# How a nanobody reads a greasy helix with charged edges

The target here is a DUF6888 domain-containing protein from Nostocales, and the binder is a nanobody. The site poses a mixed chemical problem. Its center is greasy, built from leucines and isoleucines on helices and strands, but positively charged side chains flank it and polar strand residues run alongside. A binder has to bury oily surface without leaving the charged and polar groups unsatisfied.

Every gain, loss and tie described below is a computed estimate, as are the structures; nothing was measured, and whether any of these designs really binds is unknown.

Target sequence: MEPTVEQLKELFRLSYLLTKIFLPIYLVRIDERTDDLVILAGNEIEITVDKEGRVGYDQTEFQNNE

Starting nanobody sequence: QVQLVESGGGLVQAGGSLRLSCVVSGSIGSHLFFGWYRQAPGKQRELVAAITSSGYTGYVDSVKGRFTISKDNAKKTVYLQMNSLKPEDTADYFCNLESFVNPGDNVWGQGTQVTVSS

Residues are numbered sequentially along each chain, not by an antibody scheme. In the starting model, the binder's Phe100, in CDR3, sits against the target's Leu14, Leu18 and Ile47. The binder's Phe33, in CDR1, covers Leu17 and Ile21. At the edge, the binder's Glu98 forms a salt bridge with the target's Lys20, and the backbones of Ser99 and Phe100 hydrogen-bond to Arg13. Each round compares a variant with the reference, the best design so far.

## Round 1: I28P + T52S + S54K

What happens when CDR1 gains a proline while CDR2 gains a serine and a lysine?

Result: The trio is predicted to destabilize the complex, so the reference stays as it was. In the reference, Ile28 rests against the target's Phe62, while Thr52 and Ser54 only graze residues around Ile45. The variant has no reliably modelled placement, so its new contacts can't be read. Swapping a greasy side chain for rigid proline and adding a positive charge may both hurt, but the round can't separate them.

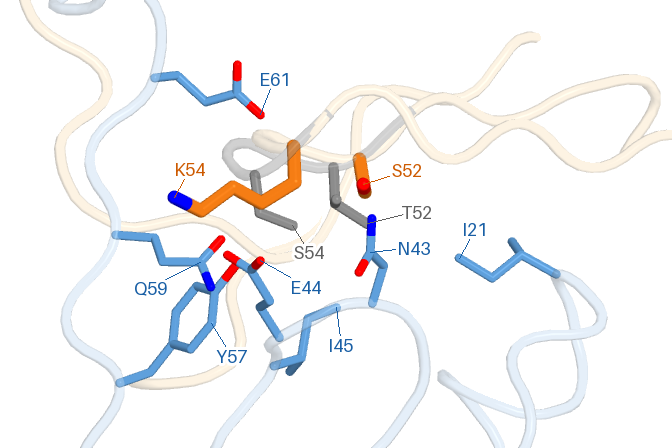
Close-up of S54K and T52S near the target's Ile45, Tyr57, Gln59 and Glu61, with the old side chains in gray, the new ones in orange and the target's residues in blue. The close-ups each come from a single predicted structure, whose polar contacts are dashed; the description keeps to bonds found in a majority of the models.

## Round 2: S53G

Does CDR2 need the side chain of Ser53?

Result: Predicted affinity is essentially unchanged, and the reference keeps its serine. Ser53 hydrogen-bonds to the target's Tyr57 and Gln59, and its backbone does the same with Glu61. Gly53 keeps only light contact with this strand region. The likely inference is that these polar contacts contribute little on balance, perhaps because breaking them also spares the cost of stripping water from polar groups.

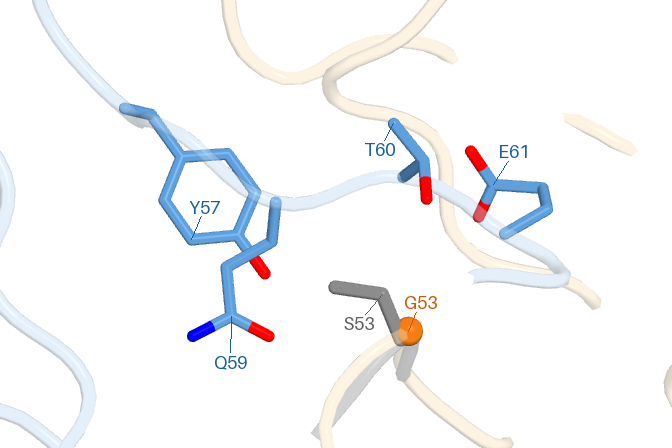
Close-up of S53G beside the target's Tyr57, Gln59, Thr60 and Glu61.

## Round 3: S27A

What does removing a hydroxyl at the start of CDR1 do?

Result: The variant comes out level with the reference in the prediction, and the substitution is not carried forward. Neither Ser27 nor Ala27 holds a steady contact with the target. A small change at a position that doesn't touch the partner would be expected to matter little, which fits.

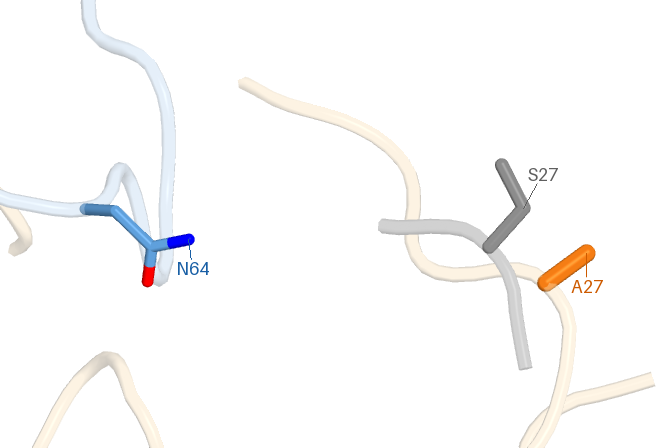
Close-up of S27A, with the target's Asn64 the only target residue drawn.

## Round 4: S53K

Position 53 lies near the target's acidic Glu61. How does a lysine fare there?

Result: S53K falls behind in the prediction, and Ser53 stays. The serine's hydrogen bonds to Tyr57 and Gln59 can't be traced into the variant, whose placement is not modelled reliably. Opposite charges might have suggested a gain beside Glu61. One inference is that a long, charged side chain is harder to accommodate here than a small one, which also fits the tie with glycine.

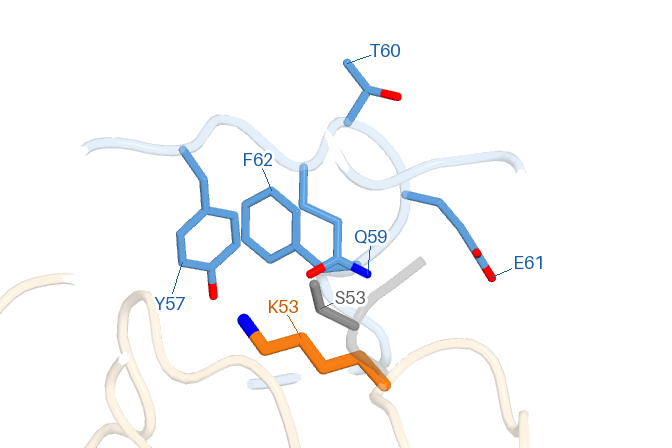
Close-up of S53K near the target's Tyr57, Gln59, Glu61 and Phe62.

## Round 5: G29Q

What does a glutamine do in place of the flexible Gly29 in CDR1?

Result: G29Q is predicted to stabilize the complex by a large margin, and it joins the reference. Neither residue makes a steady contact with the target, and the one recorded change elsewhere is a loss: the binder's framework Asn73 no longer touches Phe62. The contacts therefore don't explain the gain. Replacing glycine may make the loop less flexible, but that is only an inference.

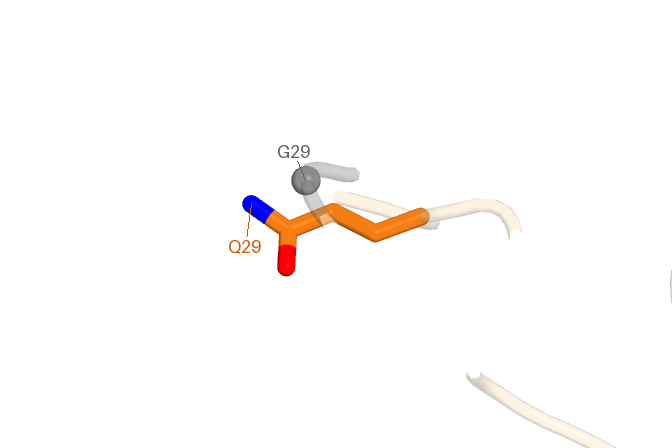
Close-up of G29Q, where no target residue is close enough to be drawn.

## Round 6: T52I

Thr52, in CDR2, sits near oily target residues. What does a greasier isoleucine do?

Result: Predicted affinity falls sharply, and Thr52 is retained. The threonine only grazes the target's Ile21, Leu23, Glu44 and Ile45, whereas Ile52 settles firmly against Ile45. Yet the whole binder shifts: Tyr56 loses Phe22, Phe100 loses Ile47, and the binder's Val60 picks up Phe22. The larger side chain may gain its own contact at the expense of better ones nearby.

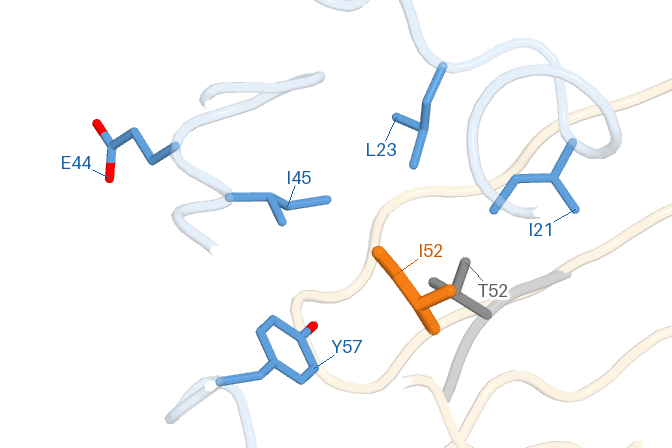
Close-up of T52I near the target's Ile21, Leu23, Glu44 and Ile45.

## Round 7: F33L + Y56T + Y59W

What happens when two aromatic residues give way to smaller ones and a third, Tyr59, becomes tryptophan?

Result: The combination comes out behind in the prediction, and none of it is kept. Leu33 still meets the target's Ile21 but loses Leu17. Thr56 keeps Leu23 and gains a hydrogen bond to Gln59, but gives up Phe22, including the hydrogen bond to its backbone. Trp59 grazes Phe22 just as Tyr59 did. Lost aromatic surface at 33 and 56 is a plausible cause, though the round can't apportion blame.

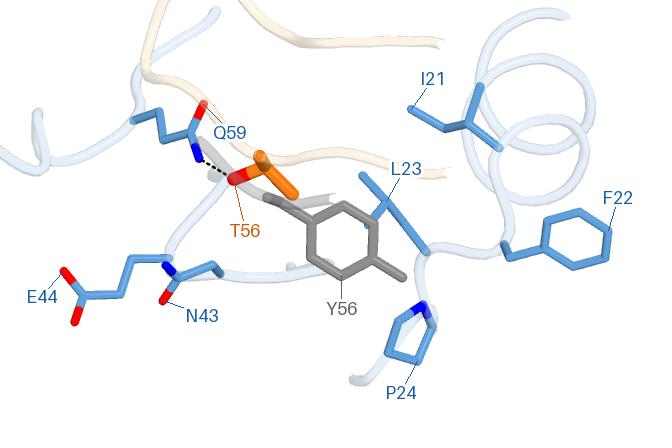
Close-up of Y56T near the target's Phe22, Leu23, Asn43 and Gln59.

## Round 8: S99A

Ser99 sits in CDR3, close to the target's Arg13 and Leu17. Can it lose its hydroxyl?

Result: S99A is predicted to destabilize the complex strongly, and Ser99 stays. In this reference the serine makes only light contact with Arg13 and Leu17, and the alanine variant has no dependable modelled placement. The contacts don't explain so large a drop. The lost polar hydroxyl might matter to the loop itself, but nothing here shows that directly.

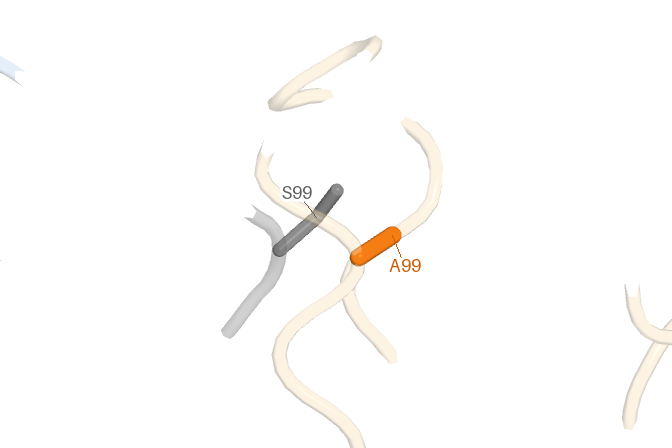
Close-up of S99A, where no target residue is close enough to be drawn.

## Round 9: F100V

Phe100 reaches the greasy center from CDR3. Is a smaller, branched side chain enough?

Result: Predicted affinity drops by a wide margin, and the phenylalanine remains. Val100 keeps its backbone hydrogen bond to the target's Arg13 and its contacts with Ile47 and Tyr57, but loses Leu14, Leu18 and Ile21. The binder also shifts, and Phe33 loses Leu17. The simplest inference is that valine is too small to fill the space that the aromatic ring occupies.

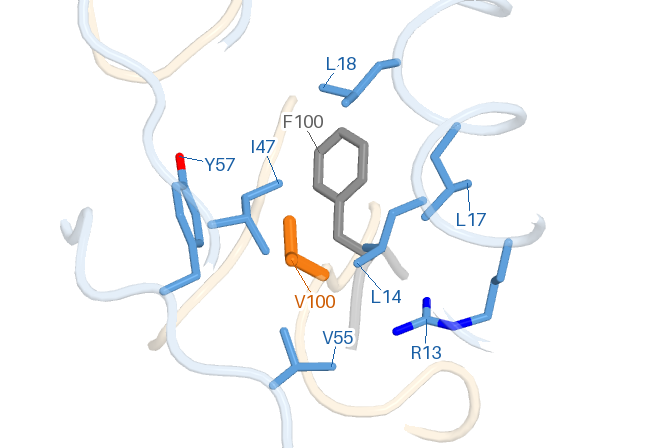
Close-up of F100V among the target's Leu14, Leu18, Ile47 and Tyr57.

## Round 10: L32D + S53A + D105F

How does the design respond when an acid enters CDR1, a hydroxyl leaves CDR2 and a phenylalanine replaces an acid in CDR3?

Result: The trio comes out ahead in the prediction, and all three substitutions enter the reference. Ser53 gives up a hydrogen bond to the target's Gln59, and Ala53 has no steady contact. Positions 32 and 105 have none before or after. The gain is thus not explained by direct contacts; it may come from within the nanobody, and no single substitution can claim it.

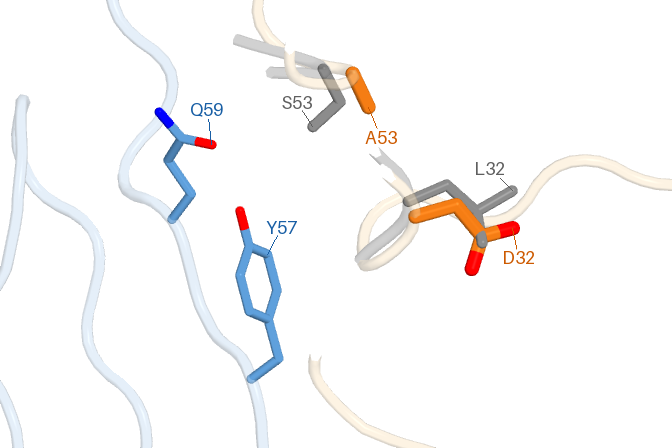
Close-up of S53A and L32D near the target's Tyr57 and Gln59.

## Round 11: T52V + S99G + N102F

What do a greasier CDR2 residue and two changes in CDR3 do together?

Result: This set is predicted to destabilize the complex, so the reference is unchanged. Val52 gains a firm contact with the target's Ile45. Gly99, however, loses the backbone hydrogen bond to Arg13 that Ser99 makes, and Phe102 merely grazes Arg13, as Asn102 did. Glycine's extra flexibility may weaken the loop's hold, but the three effects remain entangled.

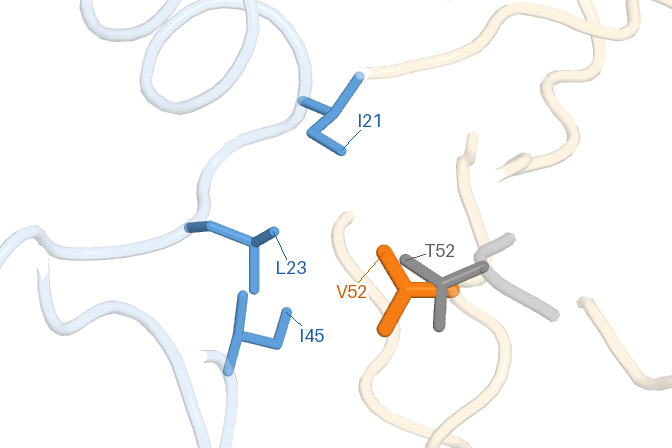
Close-up of T52V near the target's Ile21, Leu23 and Ile45.

## Round 12: H31V

His31, in CDR1, lies against the target's Tyr57. Does a purely aliphatic residue serve as well?

Result: H31V falls far behind in the prediction, and His31 stays. Val31 still touches Tyr57, so contact alone doesn't account for the drop. Around it, Phe100 exchanges Leu14 for Ile21, and Ser54 gains Phe62. A reasonable inference is that histidine's aromatic, polar ring suits tyrosine better than a small greasy side chain does.

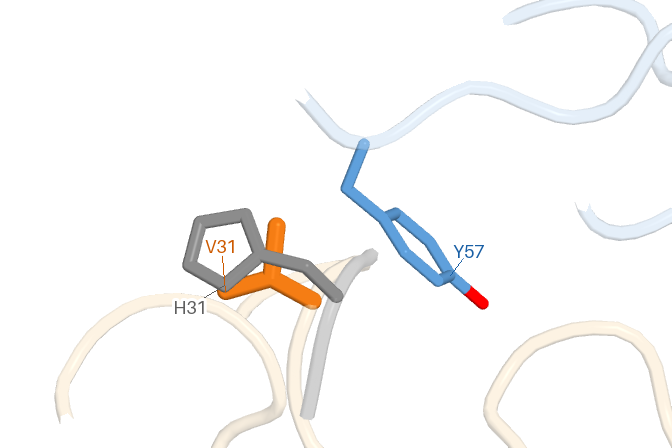
Close-up of H31V beside the target's Tyr57.

## Round 13: S30M + E98W + S99W

What if two neighboring CDR3 residues become tryptophan and CDR1 gains a methionine?

Result: Predicted affinity falls steeply, and all three substitutions are dropped. In the reference, Glu98 pairs with the target's Lys20, and the backbone of Ser99 hydrogen-bonds to Arg13; Ser30 only brushes Tyr57. The variant's placement is too uncertain to compare contacts. Losing the negative charge opposite Lys20 is a likely contributor, but the bulk added next door could matter just as much.

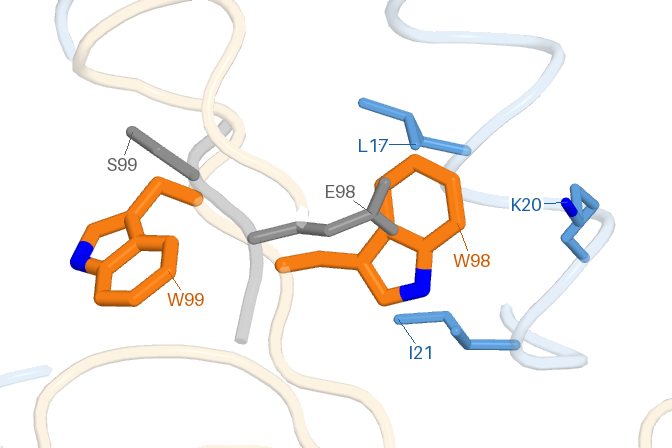
Close-up of E98W and S99W near the target's Leu17, Lys20 and Ile21.

## Round 14: S99V

What does a bulkier, greasy side chain do at position 99 on its own?

Result: S99V is predicted to destabilize the complex by a large amount, and the serine is retained. Val99 only grazes the target's Arg13 and Leu17, without the backbone hydrogen bond to Arg13. Nearby, Phe33 loses Leu17, and Phe100 trades Ile47 for Ile21. Valine's added bulk may push the loop away from its preferred position.

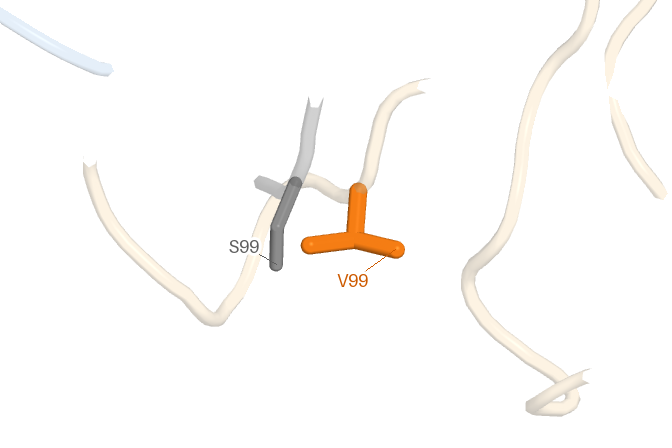
Close-up of S99V, where no target residue is close enough to be drawn.

## Round 15: P103Y

Pro103, in CDR3, rests against the target's Arg13. How does an aromatic residue compare?

Result: The tyrosine variant trails the reference in the prediction, so Pro103 stays. Tyr103 still lies against Arg13, but the binder's Val101 loses its contact with the target's Val55. Tyrosine is larger and less rigid than proline, which may disturb the loop around it.

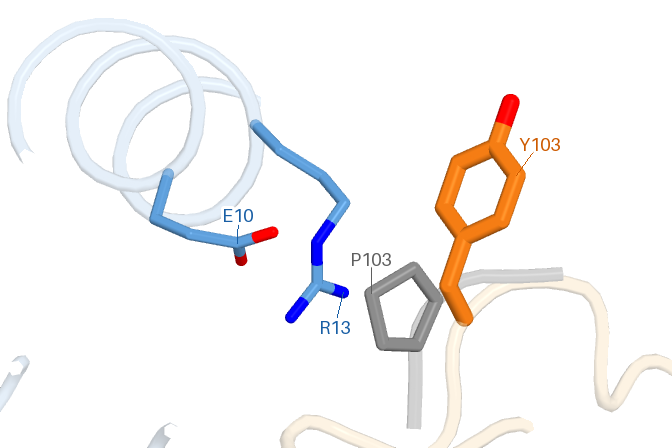
Close-up of P103Y near the target's Glu10 and Arg13.

## Round 16: F100L

Leucine is greasy and larger than valine. Can it stand in for Phe100?

Result: F100L is predicted to destabilize the complex greatly, and Phe100 keeps its place. Leu100 retains the backbone hydrogen bond to the target's Arg13 and its contacts with Leu18 and Tyr57, but loses Leu14, Leu17 and Ile47. Phe33 also loses Leu17. As with valine, a smaller side chain without an aromatic ring appears to cover too little of the greasy center.

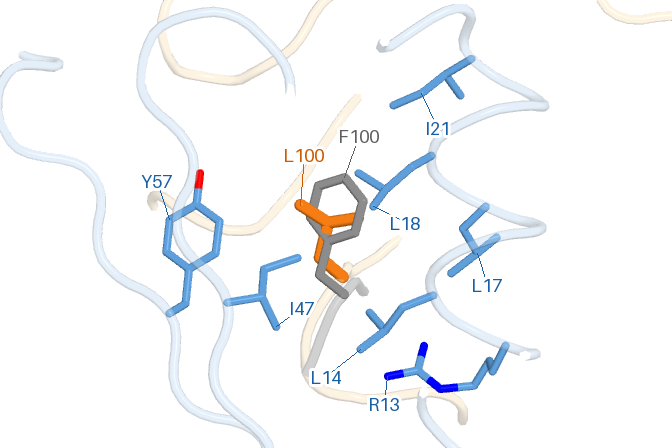
Close-up of F100L among the target's Leu14, Leu17, Leu18, Ile47 and Tyr57.

## Round 17: T52I

The reference now carries Asp32, Ala53 and Phe105. How does isoleucine at position 52 behave in this background?

Result: T52I is predicted to stabilize the complex, and it is carried forward. Thr52 grazes the target's Ile21 and Leu23; Ile52 touches these lightly and also reaches Ile45, Tyr57 and Gln59. This time no wider shift is recorded. A greasy side chain suits these mostly oily neighbors, but the contrast with round 6 suggests that the benefit depends on the surrounding residues.

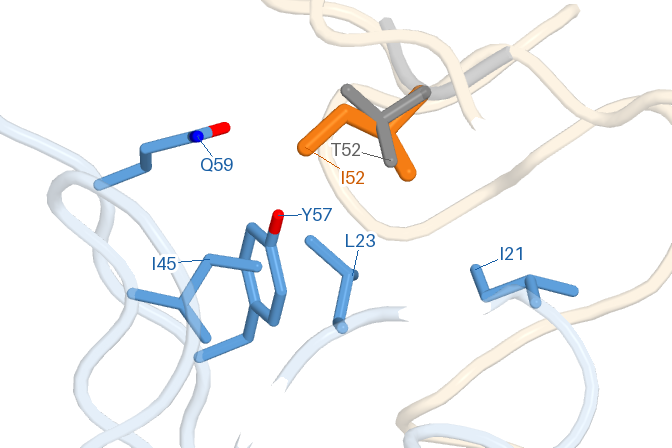
Close-up of T52I near the target's Ile21, Leu23, Ile45, Tyr57 and Gln59.

## Round 18: Y56E + Y59H + E98I

What happens when CDR2 gains an acid and a histidine while CDR3 loses its acid?

Result: The trio comes out far behind in the prediction, and the reference stands. There, Tyr56 lies against the target's Leu23 and Asn43, Tyr59 grazes Phe22, and Glu98 pairs with Lys20. None of these contacts can be followed into the variant, whose placement is unreliable. Losing the charge pairing with Lys20 and the aromatic surface at 56 are both plausible causes, not separable here.

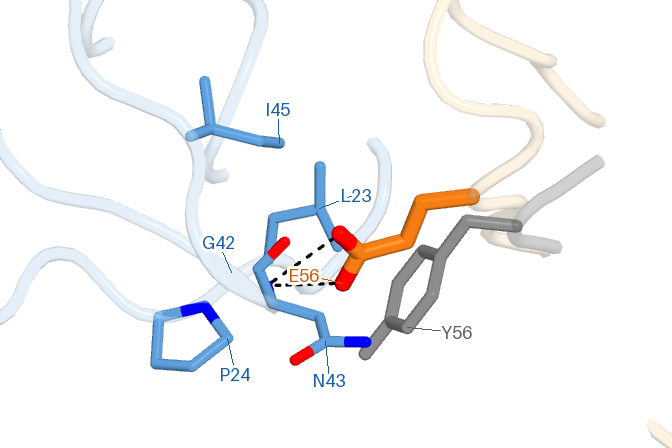
Close-up of Y56E near the target's Leu23, Asn43 and Ile45.

## The final design

The best design overall is the one reached in round 17. It carries G29Q, L32D, T52I, S53A and D105F, and its predicted affinity is far above that of the starting nanobody.

Final nanobody sequence: QVQLVESGGGLVQAGGSLRLSCVVSGSIQSHDFFGWYRQAPGKQRELVAAIIASGYTGYVDSVKGRFTISKDNAKKTVYLQMNSLKPEDTADYFCNLESFVNPGFNVWGQGTQVTVSS

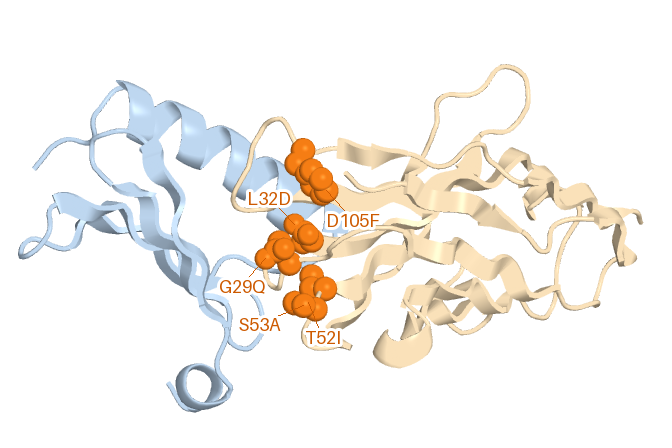
The whole final complex, with the target in pale blue, the binder in pale orange and the side chains that differ from the start shown as orange spheres.

## What this target wants from a binder

The predictions favor a large aromatic side chain at the greasy center. Phe100 is the clearest case: valine and leucine, each tested alone, both fall far behind. Phe33 covers Leu17 and Ile21 alongside it, though its replacement was tested only in a group.

At the charged edge, they favor keeping Glu98 opposite the target's Lys20. Both variants without this acid do badly, but each carries other changes. Ser99 is better supported: alanine and valine each fail alone, so neither trimming nor adding bulk is favored, even if the contacts don't fully say why. Pro103 is preferred over tyrosine against Arg13.

Along the strands, His31 is favored over valine beside Tyr57, and Tyr56 looks worth keeping, with the doubt that comes from grouped changes. Position 53 favors something small and uncharged: glycine matches serine, alanine sits in a successful group, and lysine loses. Position 52 can favor isoleucine, but only in the right background.

Finally, residues that never touch the target can still matter. G29Q brings a large predicted gain without a steady contact, so the predictions favor looking beyond the interface while leaving its aromatic center and charged edge intact.